The starting design is an antibody Fv directed at a DUF1805 domain-containing protein from Methanocorpusculum.

Target sequence: MDLQYDRPGHAFGTVNGVELEGFCLPVPPSNLIFITAPGVFLGCGFFDMRTFDKLGIAAVRITGVSTLEELLAGKIAELTQSAETSGIRVGMTGNDALLRICSPHTHL

Starting design: VH: QVQLVQSGAEVKKPGSSVKVSCKASGGDFDFYYVSWVRQAPGQGLEYLGYIFPLFDSARYNQKFKGRVTITADKSTSTAYMELSSLRSEDTAVYYCARSESILSSSGSLPYWGQGTMVTVSS VL: DVVMTQSPLSLPVTLGQPASISCRSSQSLLLGNGDNYLYWFQQRPGQSPRRLIYKASNRDSGVPDRFSGSGSGTDFTLKISRVEAEDVGVYYCMQGLRTPPTFGQGTKLEIK

Structure prediction before any mutation:
Amino acid sequence: MDLQYDRPGHAFGTVNGVELEGFCLPVPPSNLIFITAPGVFLGCGFFDMRTFDKLGIAAVRITGVSTLEELLAGKIAELTQSAETSGIRVGMTGNDALLRICSPHTHL
Amino acid sequence: QVQLVQSGAEVKKPGSSVKVSCKASGGDFDFYYVSWVRQAPGQGLEYLGYIFPLFDSARYNQKFKGRVTITADKSTSTAYMELSSLRSEDTAVYYCARSESILSSSGSLPYWGQGTMVTVSS
Amino acid sequence: DVVMTQSPLSLPVTLGQPASISCRSSQSLLLGNGDNYLYWFQQRPGQSPRRLIYKASNRDSGVPDRFSGSGSGTDFTLKISRVEAEDVGVYYCMQGLRTPPTFGQGTKLEIK
């Protein structure tokens, strides 16, 4: 997936006509990195999956990343129950999770 | 409580431009998408585009790209939509609408302004 | 663009009777998380649109329980169990998933 930056640390992307938004915000010595998309949230190591789980949000945590591109290419280390129910698994990449959620579905 | 208050009605000649304002209150303006939707008399709704004020980032319906410009003034919590090269077909009520949250990645329009009638007479 | 098709376009109803409005999408609005990105709006005469239903079946706060939404994928329905005088207006479905968001043609509900 190609990200279109309108400034450093803020980007748009599209998967099958579904828009998503990426954020990379400085929290020195690291970055707070996340992607919001319909039906799934992708977060860096700063994000607590237990909170997302309690809220019933499909979310994944991808550690060891410094950029949005690394978040997309990085492997999921942890995920919420809703994400697992949607067919997302540990070891998939961030991009795989987006494709899984945002691909066309007629039945579940 | 979110309120969106739009500028008053306008009468324009073909070929000119119009700029409609949308002042938001009751929330943090910078963190919410402001969308623009229009409705020609007796017709349905048509989406124009949006702005995310925090990053001054605007995206447009491709149908209107090149004629529509959407901007925001964070200091006054006001979004603007400007439509250029006006035609009689642009006669419509223009609405602003606000999203629920920054974390909502889908267009979802729970809050609407009162609308601004723009009449293009030829 | 995703085409949203409503039927009927005109819906005269007797007070107290049920009403049903159909909305069909040219592409599926169902994502892998199980949500359908289909929204219903009511526009009373002379007023701005008001969202009634989000994600196919969830009523917004303050919307009477006589309104219900159902459906999945490409076929959706808004139902009013017993029509009241205040329900007069035009009803729109909208998809909020694929760029740009698109609306149905509208269904004008009138009391006969």

All structures and effects on binding here come from a model that predicts and assesses the interface, not from measurement. Antibody residues are marked HC (heavy chain) or LC (light chain), and unmarked residues belong to the target. Numbering is sequential along each chain.

In CDR-H2, HC F52 and HC F55 lie against F23, while HC R59 rests on F12 and forms a salt bridge with E19. HC L103, in CDR-H3, meets T36 and F41. CDR-L1 covers P38, G39 and the target's C-terminal stretch, and CDR-L3 runs beside N16 to V18. This design is the first lead, and each trial edits whichever design is the current lead.

## Trial 1

Does HC D30→G/S101→N/I102→L/L103→F leave binding better or worse than in the current lead? Neither; predicted binding is about equal. HC F103 keeps F41 and trades T36 for F52, apparently an even exchange of packing. HC L102 only grazes the target, and the other two positions make no lasting contact. The edits are set aside.

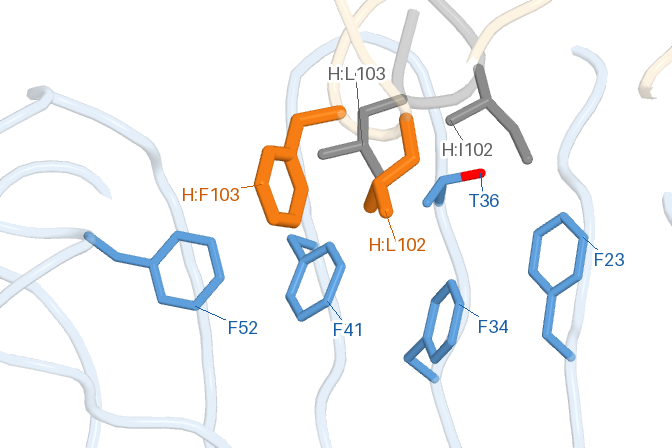
HC L103→F/I102→L near F23, F34, T36, F41 and F52, with old side chains gray, new ones orange and target residues blue. Only one of the repeated predictions is pictured each time, with dashes for its possible hydrogen bonds; the text follows the consensus of the predictions, so the two can differ.

## Trial 2

What does LC T99→N do to the strength of the complex? Nothing notable is predicted, so the lead stands. A backbone hydrogen bond with G17 gives way to packing and a hydrogen bond with E19, while HC Y50 loses its own bond to E19. Gain and loss plausibly cancel.

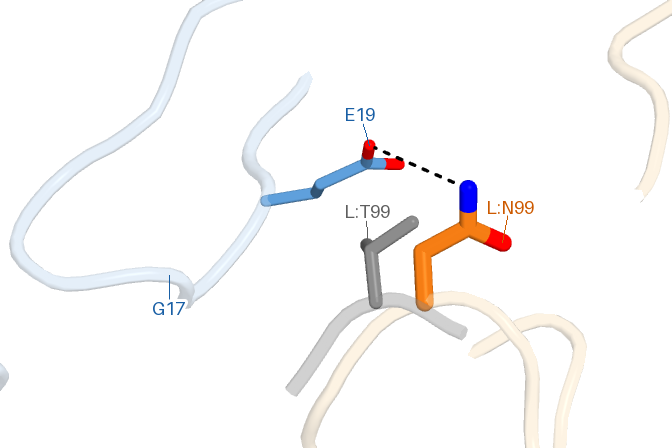
LC T99→N beside G17 and E19.

## Trial 3

What verdict would you give HC F52→I/HC R59→I/LC L31→R/LC R98→G? Strongly unfavourable; predicted binding falls sharply, and the lead stands. The original residues supply packing on F23 and F12, the E19 salt bridge, nonpolar contact with P38, I101 and C102, and a hydrogen bond to the N16 backbone. The variant cannot be placed reliably, and no single edit can be blamed.

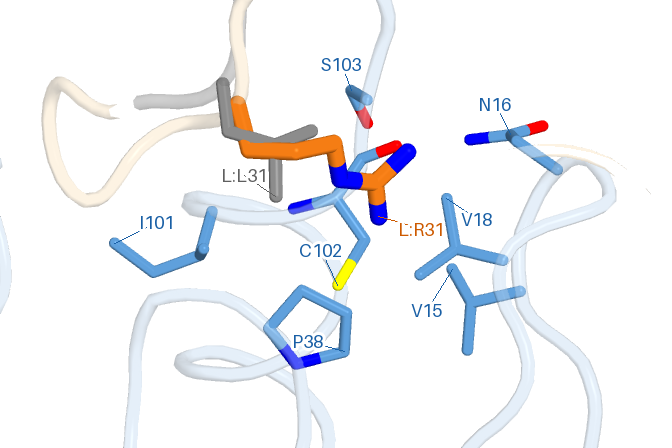
LC L31→R laid onto the earlier pose, near V18, P38, I101 and C102.

## Trial 4

Is binding better or worse with HC L103→Q? It looks about the same in the model, and the edit is not kept. Leucine sits against T36 and F41, whereas polar glutamine merely brushes F41 and I57. This suggests that the leucine contributes little here.

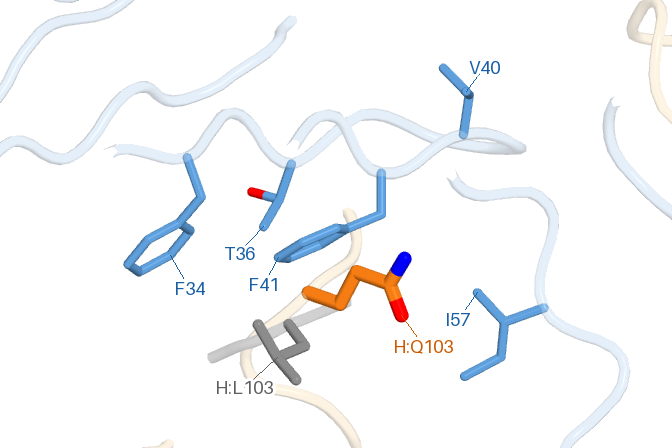
HC L103→Q among F34, T36, F41 and I57.

## Trial 5

How does LC N33→W affect the strength of the complex? It is predicted to weaken it, so asparagine stays. Tryptophan leaves G39 for S82, T85 and S86, and LC L31 picks up V18. The contacts do not explain the loss, but they show that touching more residues need not help.

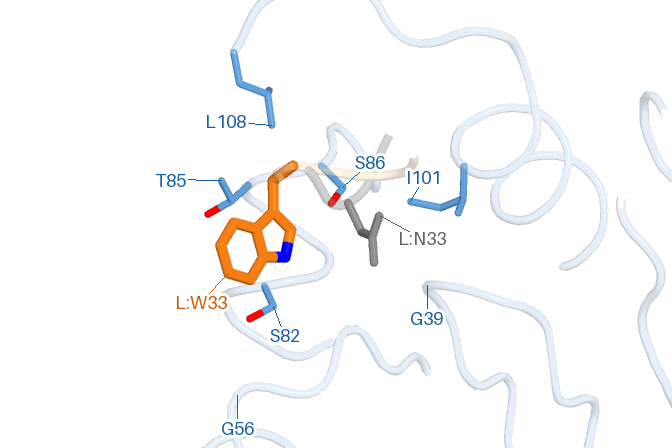
LC N33→W with G39, S82, T85 and S86.

## Trial 6

How would you judge HC R59→V/LC L30→Y? Very unfavourable; expected binding drops far below the lead's, and both edits are discarded. Before the edits, HC R59 engages F12 and E19, and LC L30 lies along H105, H107 and L108. No dependable arrangement emerges afterwards. Short, uncharged valine cannot make the salt bridge, a likely cost, though the tyrosine may also matter.

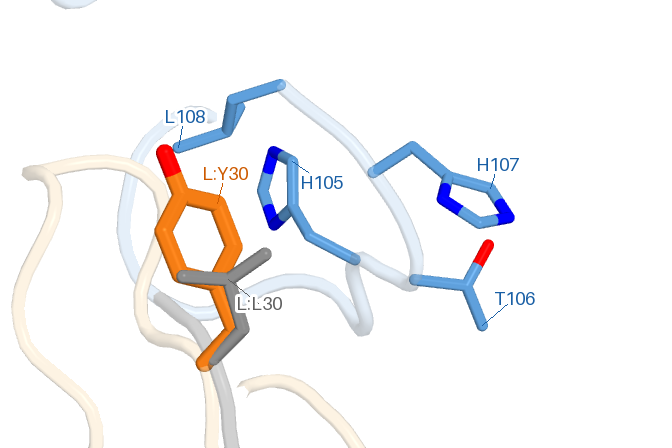
LC L30→Y laid onto the earlier pose, beside H105, H107 and L108.

## Trial 7

Does LC T99→R leave the antibody binding better or worse? Better, by prediction, and this becomes the current lead. Arginine gives up the G17 backbone bond to lie against E19 and form a salt bridge, while HC Y50 loses its E19 bond. Asparagine makes much the same trade without benefit, so the positive charge probably makes the difference.

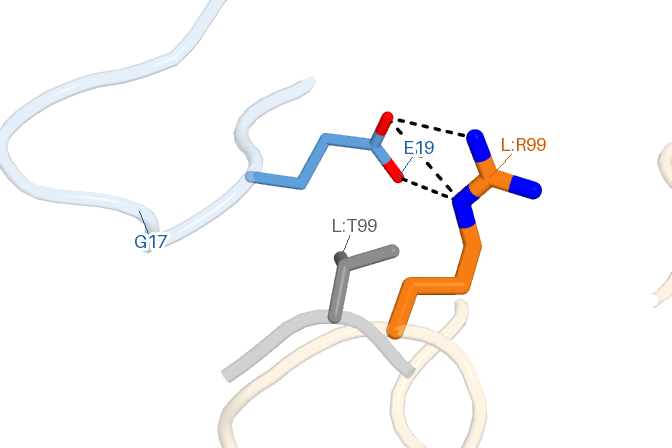
LC T99→R beside G17 and E19.

## Trial 8

What does LC L30→F/R98→Y do to the complex? It strengthens it in the model, and both edits carry forward. LC L30 has no stable contact in the current lead, but phenylalanine lies on H105 and L108 and bonds backbone to backbone with H105. LC Y98 exchanges a bond to N16 for packing on G17, where the lack of a side chain may suit a flat ring. LC S28 also gains a hydrogen bond to H105, and HC S105 one to E21. The two edits' shares cannot be separated.

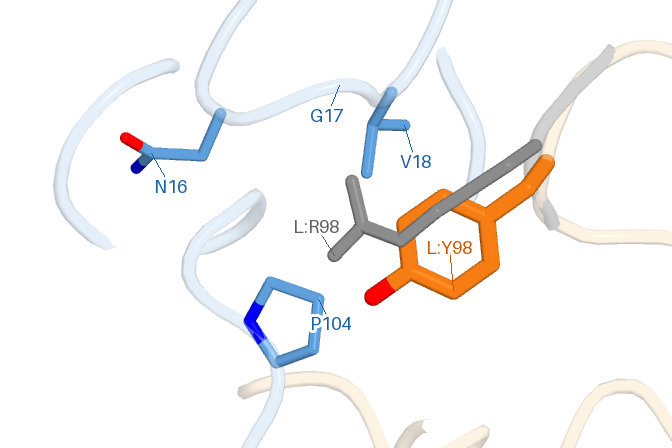
LC R98→Y near N16, G17, V18 and P104.

## Trial 9

What is your verdict on HC D56→V/HC R59→H/LC L31→W/LC R99→H? Strongly unfavourable; computed binding goes far down, and the lead holds. HC D56 only skims R7, but both arginines contact E19, and LC L31 fits against P38, C102 and P104. The variant's placement is uncertain. Mostly neutral histidines may serve E19 poorly, and tryptophan may be too bulky, but neither idea is tested alone.

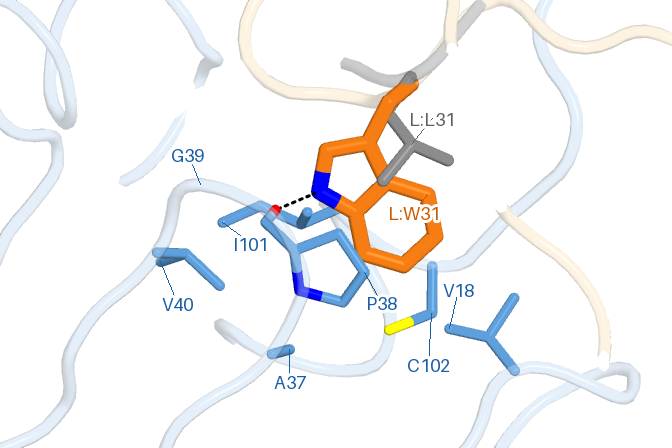
LC L31→W near V18, P38, I101 and C102.

## Trial 10

With HC S57→A, does the antibody hold the target more or less tightly than the current lead does? Less tightly, according to the prediction, so serine stays. Removing the hydroxyl removes a hydrogen bond to D6, and alanine rests on H10 instead. Contacts also shift elsewhere, including loss of the bond from HC S105 to E21, so the cost may not be purely local.

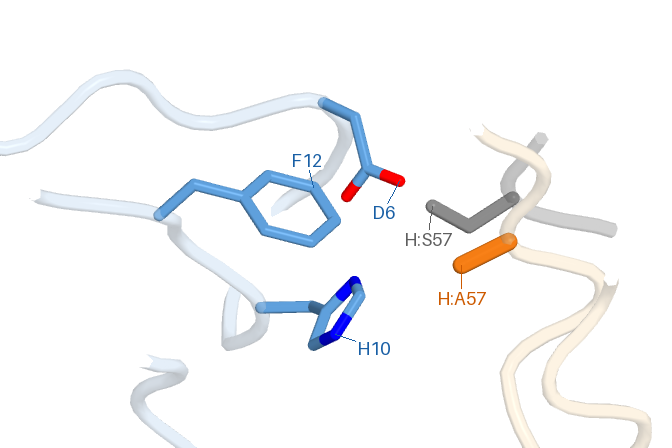
HC S57→A with D6, H10 and F12.

## Trial 11

What happens to the strength of the complex with HC R59→Y/L103→S? It is predicted to fall greatly, and the edits are dropped. Tyrosine preserves packing on F12 but not the E19 salt bridge, and serine loses the leucine's contact, which in this lead is F34. HC F55 also slips off R7 and H10. Since glutamine is tolerated at HC 103 in trial 4, losing the arginine is the likelier cause.

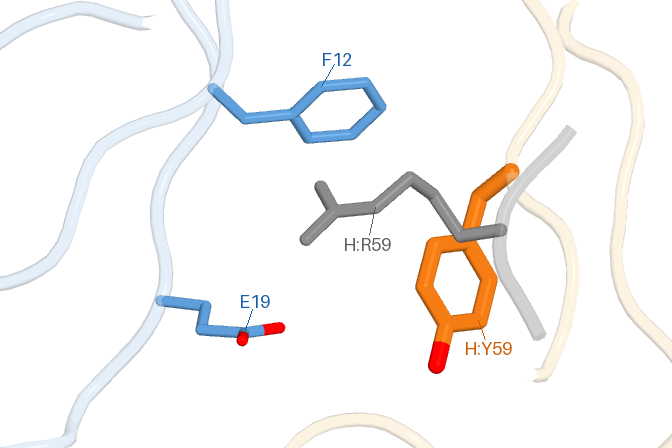
HC R59→Y beside F12 and E19.

## Trial 12

How would you rate HC Y50→W/HC F55→D/LC N33→V/LC Y37→V? Very unfavourable; modelled binding drops steeply, and the lead is unchanged. HC Y50 makes only light contact, but HC F55 spans R7, H10, F23 and L25, and the two LC residues hold P38 and G39. The variant has no trustworthy placement. Putting a carboxylate beside nonpolar F23 and L25 is one plausible penalty among several.

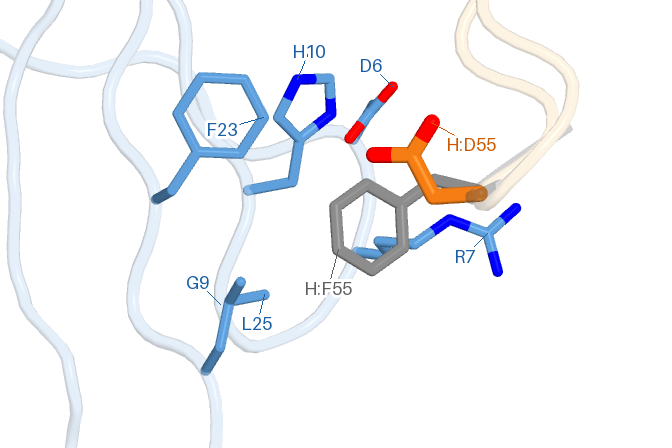
HC F55→D laid onto the earlier pose, near R7, H10, F23 and L25.

## Trial 13

Is the antibody a better or worse binder with HC R59→K/HC L103→R/LC S28→G? Worse in the model, so none of these is kept. Lysine still lies on F12 but misses the E19 salt bridge, hinting that arginine's reach and shape matter as well as its charge. HC R103 leaves F34 and hardly reaches T36 and I57, while LC G28 loses the bond to H105. Any of these losses could contribute.

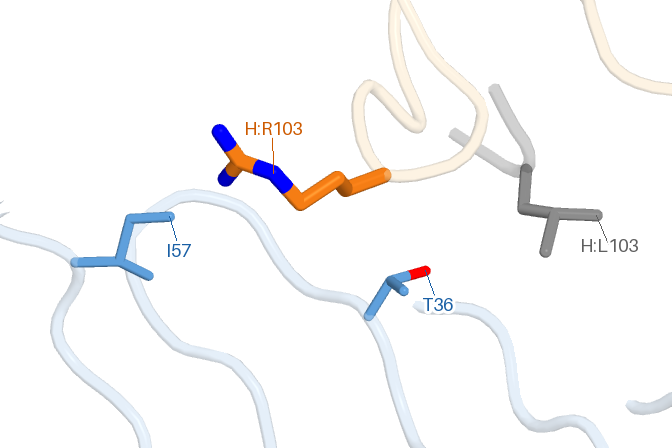
HC L103→R near T36 and I57, with the old binder laid onto the new pose.

## Trial 14

What does HC I102→P/HC L103→F/HC S105→P/LC Y37→V do to the strength of the complex? It is predicted to strengthen it, and all four edits enter the current lead. HC F103 extends from F34 to F23 and L25 and adds a backbone hydrogen bond to T36. HC P105 swaps the E21 bond for packing on T36, while HC 102 still makes no lasting contact. LC V37 loses the tyrosine's hold on P38 and G39, although LC N33 gains a bond to G39.

The same phenylalanine brings no net gain in trial 1. The prolines may help by shaping the loop around it, but no variant isolates that effect.

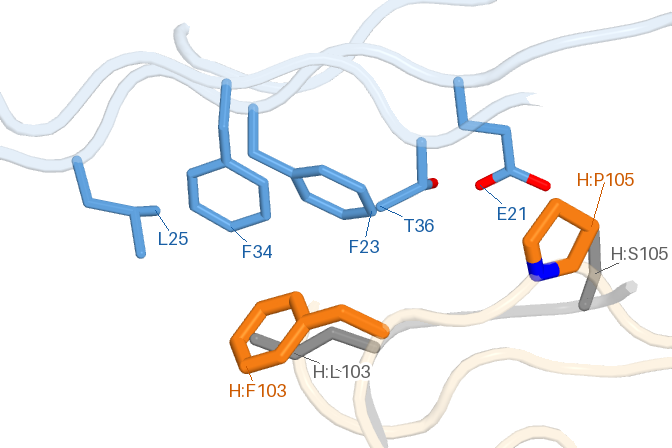
HC L103→F/S105→P with E21, F23, L25, F34 and T36.

## Trial 15

What verdict fits HC Y33→F/S57→R? Neutral; predicted binding is flat, and the lead stands. Without a hydroxyl, HC F33 loses the E21 hydrogen bond and meets F23. HC R57 trades the D6 bond for packing on R7, H10 and F23, bringing its charge close to the positive R7, and HC F55 lets go of R7 and H10. The new packing seems to offset these costs.

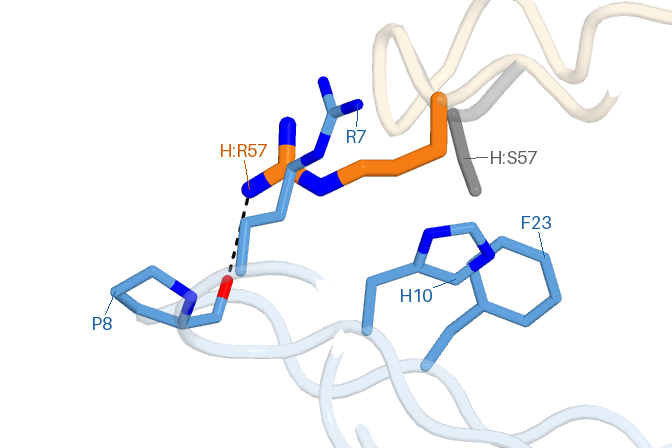
HC S57→R near R7, H10 and F23, with the old binder laid onto the new pose.

## Trial 16

Does HC S101→L/HC S106→A/LC V37→Y leave binding better or worse? Better, the model predicts, and the edits are kept. None of the three old residues has a stable contact. HC L101 now reaches nonpolar I57, and the restored LC Y37 again lies on P38 and bonds to the G39 backbone. HC A106 stays unengaged, and HC S57 loses its D6 bond. The leucine, the tyrosine or both may account for the gain.

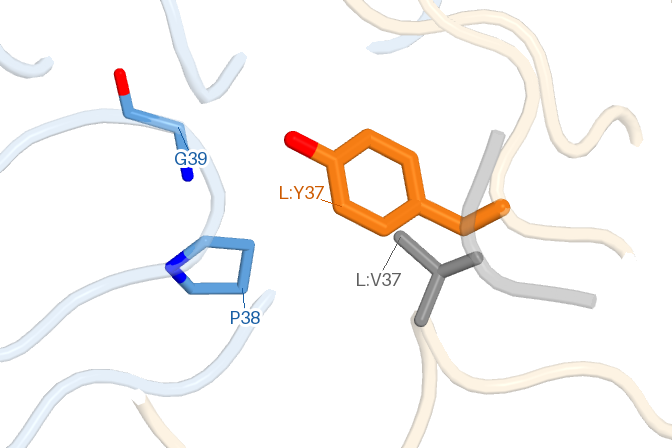
LC V37→Y beside P38 and G39.

## The resulting design

The design from trial 16 is the best overall, with predicted binding far better than at the start and a confidently modelled interface. It carries HC S101→L/I102→P/L103→F/S105→P/S106→A and LC L30→F/R98→Y/T99→R.

Final design: VH: QVQLVQSGAEVKKPGSSVKVSCKASGGDFDFYYVSWVRQAPGQGLEYLGYIFPLFDSARYNQKFKGRVTITADKSTSTAYMELSSLRSEDTAVYYCARSELPFSPAGSLPYWGQGTMVTVSS VL: DVVMTQSPLSLPVTLGQPASISCRSSQSLFLGNGDNYLYWFQQRPGQSPRRLIYKASNRDSGVPDRFSGSGSGTDFTLKISRVEAEDVGVYYCMQGLYRPPTFGQGTKLEIK

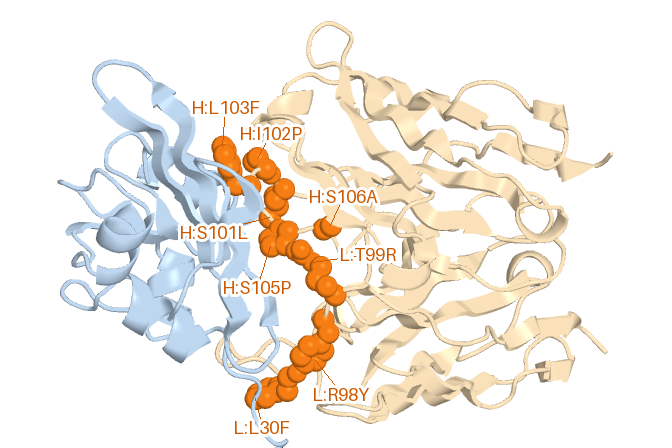
The whole final complex, with the target pale blue, the binder pale orange and side chains that differ from the start as orange spheres.

The predictions favour arginine near E19. HC R59 combines a salt bridge with packing on F12, and LC T99→R is the only edit to help on its own, although that arginine ends up packing on E19 without a steady salt bridge. Nearby, E21 takes hydrogen bonds from HC Y33 and HC Y50.

They also favour rings and nonpolar side chains over the target's hydrophobic face. HC F52 and HC F55 together cover F23, L25 and F34, and HC F103 finishes among F34, F41, F47 and F52. Around it, HC L101 and HC P102 meet I57, and HC P105 lies along T36 to P38. On the light chain, the favoured design sets LC L31 and LC Y37 against P38, LC F30 against H105 and LC Y98 against G17.

The predictions argue against tryptophan at LC 33 and alanine at HC 57, each harmful alone. Every variant replacing HC R59 also fares worse, even with lysine, as do those putting charge or bulk at LC 31 or an acid at HC 55. Those edits always come with others, so the case for avoiding them is suggestive rather than settled.